A binder for this site had to cover a small patch of tyrosine, glycine and cysteine while satisfying the aspartates and exposed backbone groups around it, which are costly to strip of water. The target was a heavy-metal-associated domain-containing protein from Actinomycetota, possibly a single domain of it.

Target sequence: MTDITLSVPDISCDHCKHSIEGAVGPLDGVDSAEVSIADRTVRVAFDPTRIDLDTIKAAIDDQGYDVAS

Starting 88-residue minibinder: SPYRPLSMDVTIIKDGKPLRFRLIVHSDGHIIIKRFVGGKPKMIMQKVEGKEYYNYSKFSEEEIKDFEDVKPELIEKAEKLLEELLKQ

This is the structural model for those sequences.
Amino acid sequence: MTDITLSVPDISCDHCKHSIEGAVGPLDGVDSAEVSIADRTVRVAFDPTRIDLDTIKAAIDDQGYDVAS
Amino acid sequence: SPYRPLSMDVTIIKDGKPLRFRLIVHSDGHIIIKRFVGGKPKMIMQKVEGKEYYNYSKFSEEEIKDFEDVKPELIEKAEKLLEELLKQ
């Protein structure tokens, strides 16, 4: 189980939070996804044998939010 | 579902120059506008609950000016895209 925090500077509101958490949380292999609006971050706990980080980043991108490197 | 947005890419010609954008809409009315710079789309604006929020720090003054000049057309297209999403 891997716990990572992604910087997503475009997060600004509850809509951003709900959109990202709703897209990432249900992914197979994701244990939890938590957006911090104040920090502009997404904290993700996931099983790297079931899902890779690029898939998680793609789900965030598909919602319209840029993940910083 | 608010988790399955609809998107489209739009090119607007301004003073003979093609400006490329990506519009993304969510069923809850959230609109995101990205501008392509160097082939990469970067968020320049979002509209949430009637309020417009701008992400200008990633853009030059010229890029911002170009966006502001075509913003009404981009918003109109995004609102039509949203109407299309809501009919589904």

All structures were modelled, and effects on binding were judged by computation rather than measured. Each mutant was built on the template, meaning the best design up to that point. Substitutions were always in the binder, and target residues are marked as such.

## Mutant 1

I24A, K42T and E49P altered the margins: I24 grazed target Q63 and G64, K42 grazed target D66, and E49 had no lasting partner. The mutant underperformed in silico and could not be placed reliably. Such light contacts did not explain the loss.

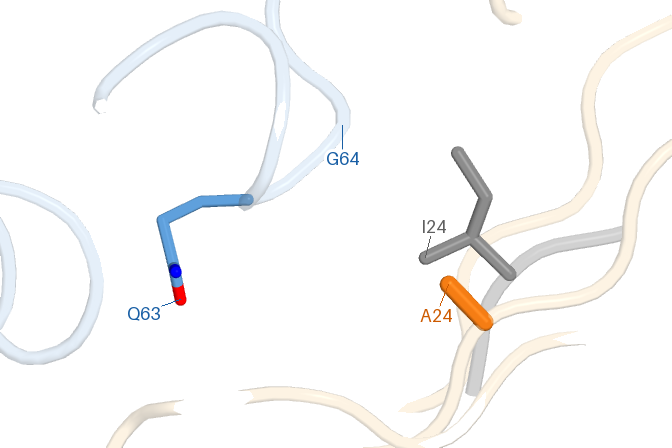
I24A near target Q63 and G64, with the old side chain gray, the new one orange and target residues blue. Throughout, dashed lines are the polar contacts of just the one model drawn; the text counts only contacts that most of the models share.

## Mutant 2

Q46M replaced a glutamine hydrogen-bonded to target S12 and the D10 backbone, while E49K and E63Q changed noncontacting residues. Predicted binding was essentially unchanged. M46 lay against target C16, perhaps offsetting the lost hydrogen bonds and binder V48's separation from target C13. The substitutions were not kept.

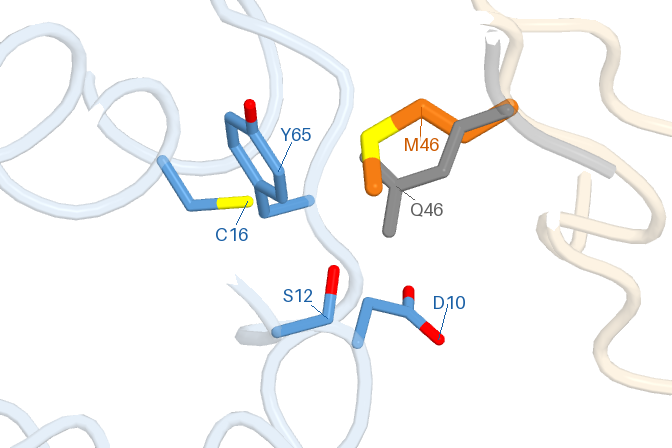
Q46M among target D10, S12, C16 and Y65.

## Mutant 3

H30Y, M43I and V48L came together. H30 had touched target H15 and hydrogen-bonded to Y65, and V48 had met target C13. M43 had rested on target D10 and Y65, its backbone bonded to D66. Predicted affinity fell, and no dependable complex emerged. The larger ring at position 30 may have crowded the site.

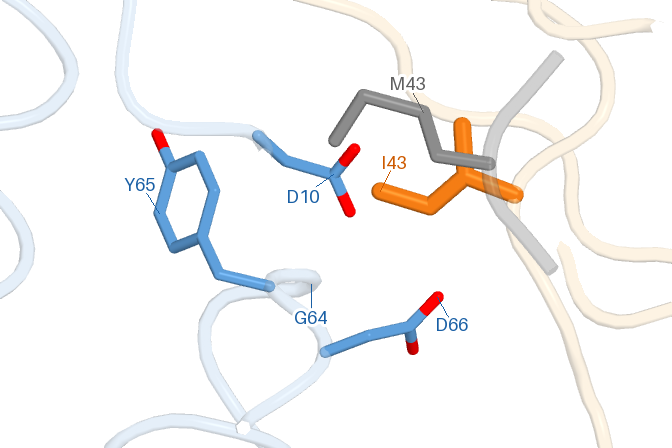
M43I beside target D10, Y65 and D66.

## Mutant 4

P2H changed a noncontacting residue, D28Y a hydrogen-bond partner of target H15, and I32L a strand 3 residue covering target G64 and Y65. In silico, the mutant roughly matched the template, which stayed. L32 preserved the packing, suggesting that either aliphatic shape fitted. Y28 found no partner, and binder K58 lost its salt bridge to target D10.

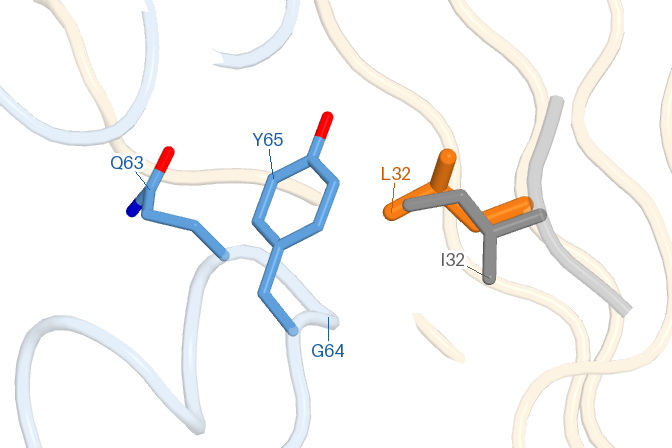
I32L over target Q63, G64 and Y65.

## Mutant 5

Y3F and K34L accompanied H30Y, next to target Y65. Y3 had contacted target S19, G22 and Q63; K34 had formed salt bridges with target D61 and D66 and bonded to the G64 backbone. The set was predicted to impair binding, with no trustworthy placement. Leucine cannot pair with carboxylates, one plausible cause.

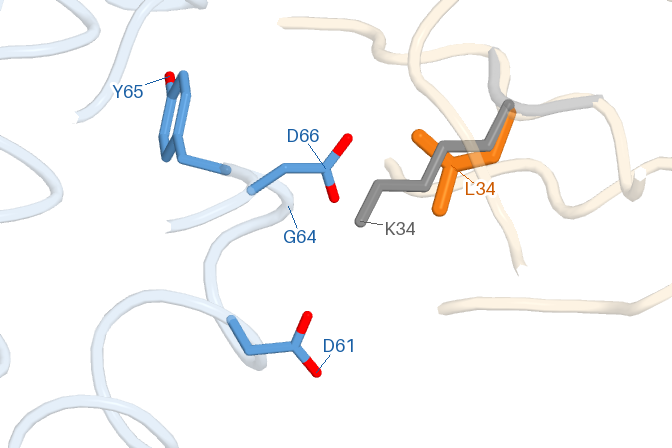
K34L overlaid on the template's pose, near target D61, G64 and D66.

## Mutant 6

Y3L, H26L and H30N replaced residues that hydrogen-bonded to target Q63 (Y3 and H26) and target Y65 (H30). Predicted binding was reduced. The geometry was uncertain, though L26 presumably could not reproduce the histidine's bond to the target backbone.

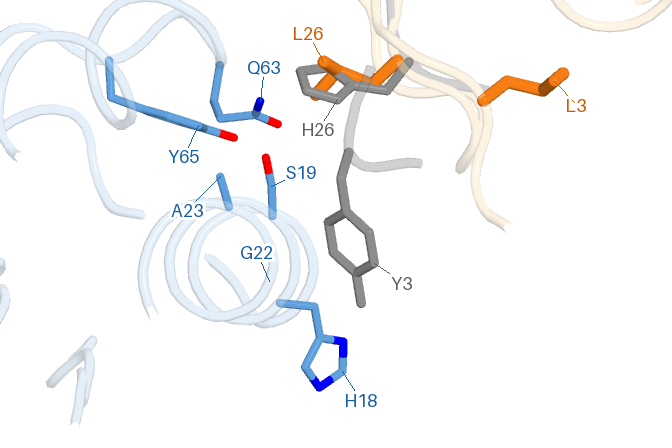
Y3L and H26L on the template's pose, with target S19, G22 and Q63.

## Mutant 7

Y3K, D28W and K58L changed loop residues: Y3 lay by target S19, D28 bonded to target H15, and K58 paired with target D10 and D66. Predicted affinity held about level, and the template was retained. W28 settled against target H15 and S19, while K3 and L58 disengaged. Binder H30 and M43 stopped packing against target H15 and Y65, respectively. The broad indole may have compensated.

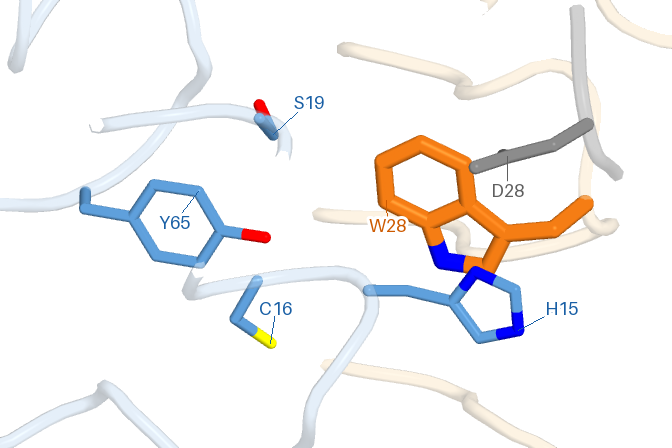
D28W beside target H15, C16 and S19.

## Mutant 8

K34T removed the lysine between target D61 and D66; P41M and K42P changed strand 4 residues that only brushed the latter. The mutant underperformed in silico, without a credible binding mode. Either the lost charge or a proline within the strand could have contributed.

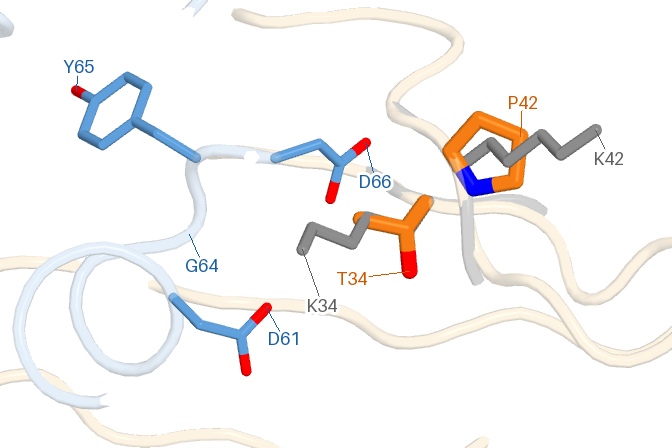
K34T and K42P on the template's pose, near target D61 and D66.

## Mutant 9

K34N, M43H and Q46F changed residues that together engaged the target loops around D10 and Y65. Computed affinity dropped, and the interface was unresolved. Asparagine lacks lysine's charge and phenylalanine lacks glutamine's amide, so polar pairing probably suffered.

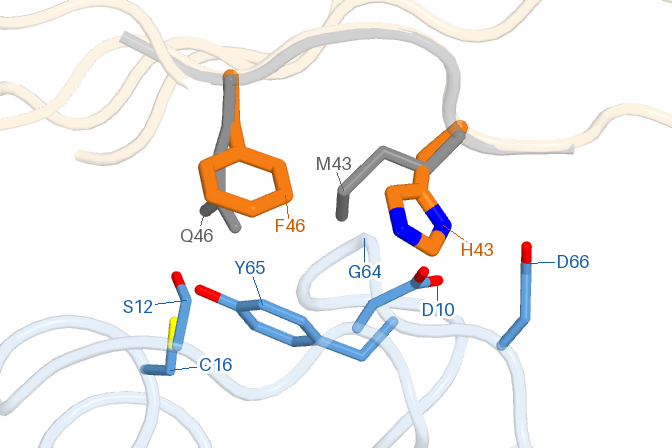
M43H and Q46F on the template's pose, with target D10, S12 and Y65.

## Mutant 10

Y3T altered the contact with target S19 and G22, while I32Y and M43D replaced nonpolar neighbours of target Y65. This was predicted to impair binding and left the orientation in doubt. D43 may have been repelled by target D10 and D66.

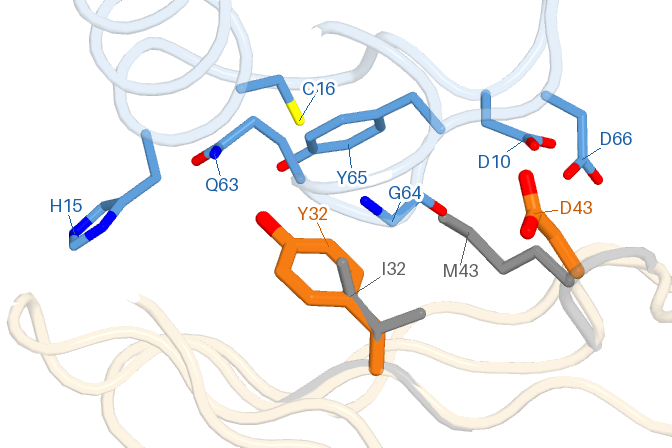
M43D and I32Y on the template's pose, around target D10, Y65 and D66.

## Mutant 11

M43P, V48I and E49G changed, respectively, the backbone partner of target D66, the neighbour of target C13 and a free loop residue. Predicted binding was reduced, with no reliable complex. Proline has no backbone NH and might have disturbed strand 4.

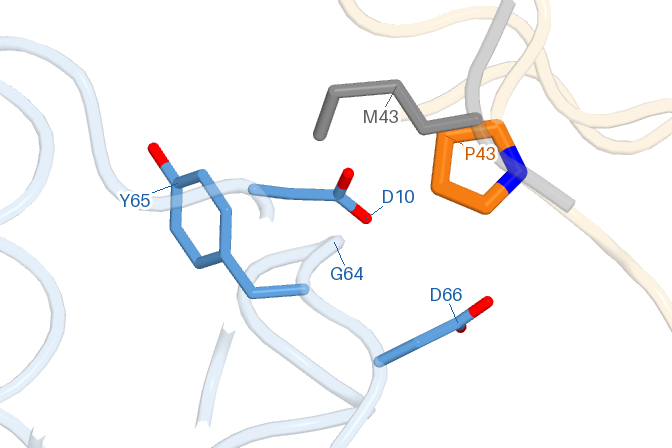
M43P next to target D10, Y65 and D66.

## Mutant 12

I24R, at the fringe of target Q63 and G64, joined M43L and K58Y, where both original residues touched target D10 and D66. Predicted affinity fell. New contacts could not be assigned, but lost salt bridges or a poorly accommodated arginine were possible causes.

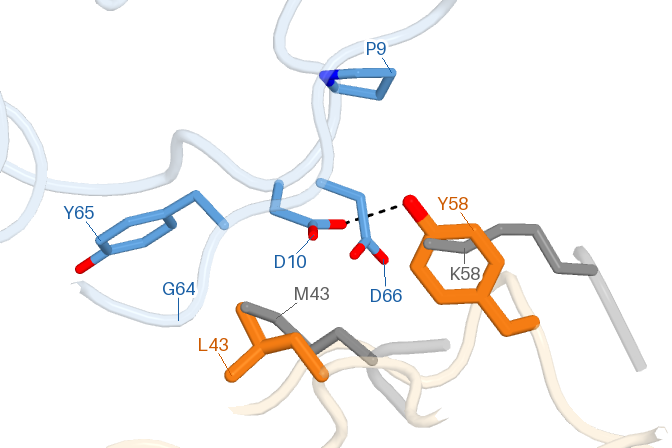
M43L and K58Y near target P9, D10 and D66.

## Mutant 13

P41N, M43W and K58H surrounded target D66, which P41 had grazed, M43 had hydrogen-bonded and K58 had paired with by charge. The mutant underperformed in silico and its placement was unclear. Tryptophan may have been too bulky, and histidine is a poor stand-in for lysine's charge.

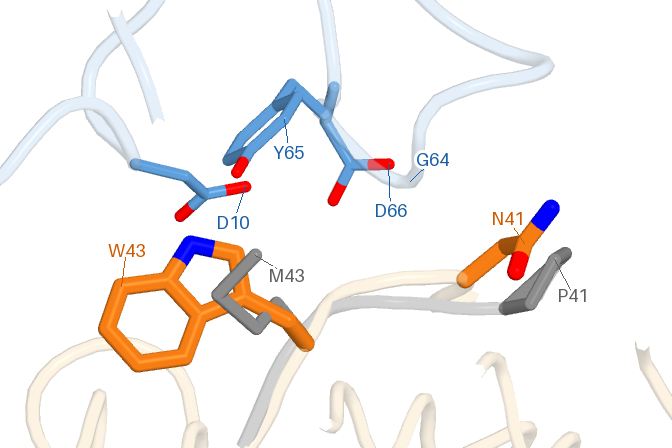
M43W and P41N on the template's pose, by target D10, Y65 and D66.

## Mutant 14

P5A trimmed a residue resting on target Q63, P41L changed one skirting target D66, and M43R replaced the cover over target D10 and Y65. Modelled binding was reduced, and no convincing arrangement appeared. Despite the nearby acids, arginine may have suited this partly aromatic surface poorly.

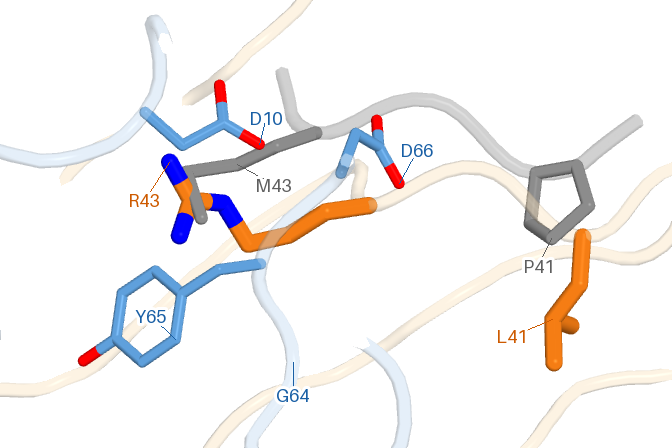
M43R and P41L beside target D10, Y65 and D66.

## Mutant 15

S7K on strand 1, E49D in a loop and L85F in the helix all replaced residues without persistent target contacts. The mutant outperformed the template in silico and replaced it. K7 reached target D62, forming a salt bridge and a hydrogen bond to its backbone. D49 hydrogen-bonded to target H15, which binder H30 no longer touched.

Lysine's length and charge plausibly extended the interface along the acidic rim, and the shorter aspartate may have positioned its carboxylate better than glutamate. F85 stayed clear of the target, but no substitution was tested alone.

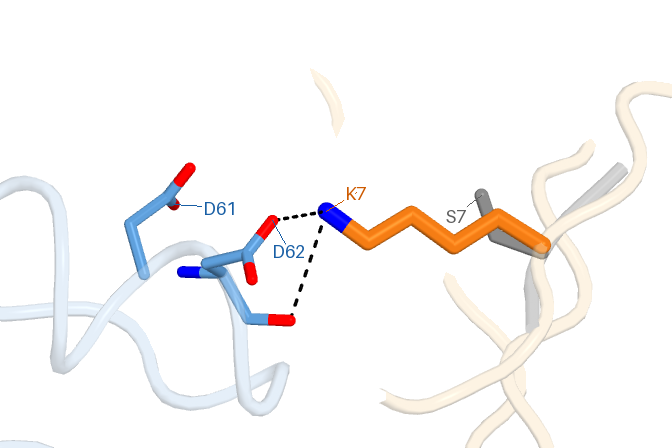
S7K beside target D61 and D62.

## Mutant 16

L6K and I75L changed noncontacting residues, and H30M replaced the histidine that touched and hydrogen-bonded to target Y65. Predicted affinity rose sharply, and all three entered the template. K6 and L75 remained off the interface, and M30 only skimmed target C13, H15, C16 and Y65. Binder Y53 now met target S12, while V48 left target C13.

A flexible, nonpolar chain may have suited this cysteine-lined spot better than histidine, tyrosine or asparagine. Still, those faint contacts did not fully explain so large a gain.

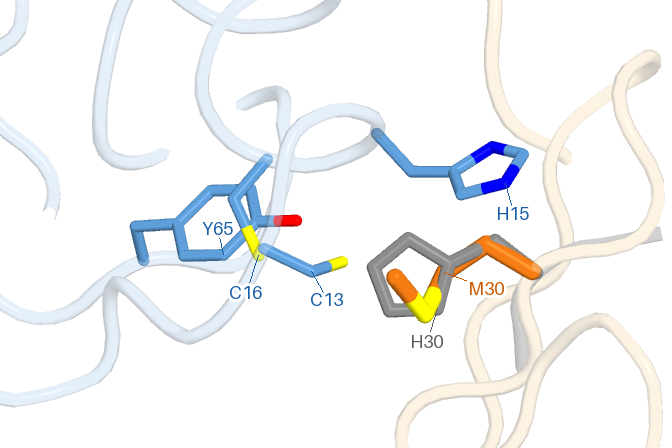
H30M among target C13, H15, C16 and Y65.

## Mutant 17

K7R, K34P and K42F each replaced a lysine. In this template, K7 bonded to the target D62 backbone, K34 engaged target G64 and D66, and K42 brushed target D66. Predicted binding was greatly reduced, with no interpretable complex. P34 removed a charge and may also have distorted strand 3.

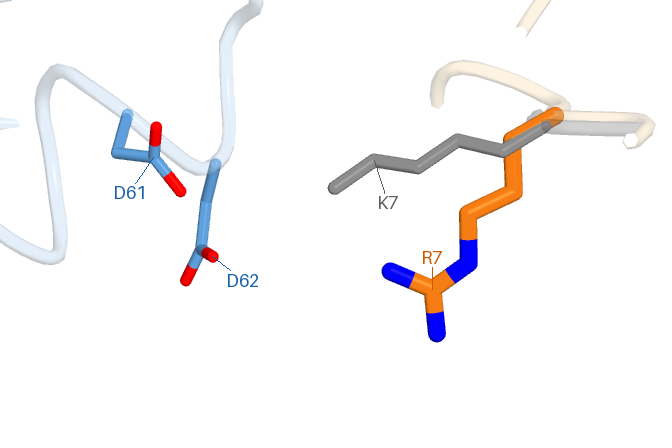
K7R on the template's pose, near target D61 and D62.

## Mutant 18

P5V and D28G changed partners of target Q63 and H15, respectively, and M43I the residue over target D10 and Y65. The mutant underperformed in silico. V5 and I43 kept their predecessors' contacts, and binder P2 and Y3 gained some around target S19 to A23. However, binder H26 stopped packing against target Q63, and neither G28 nor D49 hydrogen-bonded to target H15, losses that may have outweighed the gains.

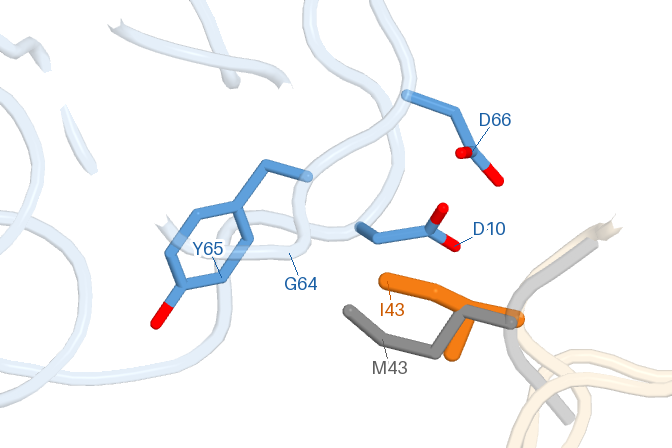
M43I with target D10, G64, Y65 and D66.

## Mutant 19

D28N, M43L and Q46W replaced partners of target H15, Y65 and S12, respectively. Predicted affinity fell steeply. N28 still touched target H15, but neither it nor D49 hydrogen-bonded there. L43 lost target Y65, and W46 merely grazed target D10 and S12. Binder K34 lost its bond to target G64, and Y53 left target S12. Tryptophan's bulk may have loosened the wider polar network.

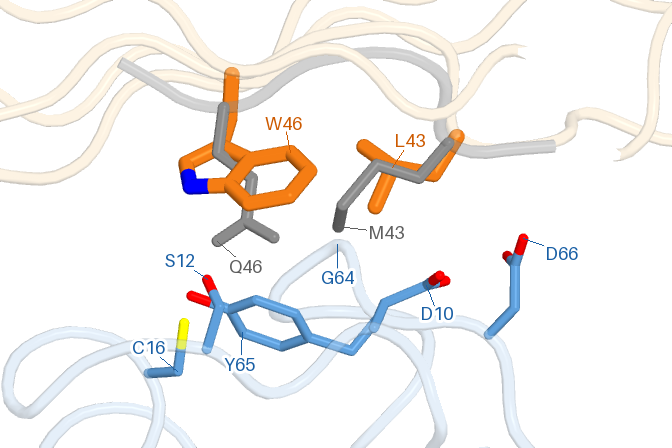
M43L and Q46W near target D10, S12, Y65 and D66.

## Design and site preferences

The best design was mutant 16, which carried L6K, S7K, H30M, E49D, I75L and L85F. It far outperformed the start in silico, with a confidently modelled interface.

Final sequence: SPYRPKKMDVTIIKDGKPLRFRLIVHSDGMIIIKRFVGGKPKMIMQKVDGKEYYNYSKFSEEEIKDFEDVKPELLEKAEKLLEEFLKQ

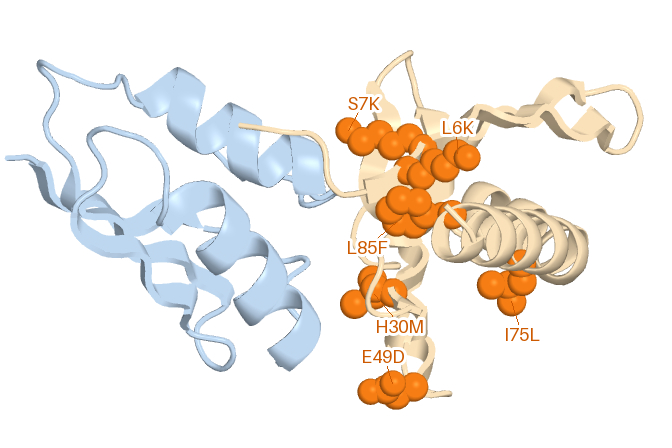
The final complex, with the target pale blue, the binder pale orange and side chains changed from the start as orange spheres.

The predictions favored a nonpolar centre on the binder's sheet: isoleucine or leucine at 32 over target G64 and Y65, methionine at 43 over target D10 and Y65, and methionine at 30 near the cysteines. Around it, they favored lysines at 7, 34 and 58 facing the target's aspartates, and aspartates at 28 and 49 bonding to target H15. Binder P5 and H26 met target Q63, and binder Q46 and Y53 met target S12.

Positions 28, 46 and 58 tolerated some replacements in the starting design. By contrast, every mutant that replaced K34 or M43, put proline in a strand, or placed an aromatic residue at 46 or tyrosine at 30 had lower predicted affinity. The predictions favored avoiding those changes, although each was only ever seen alongside other substitutions.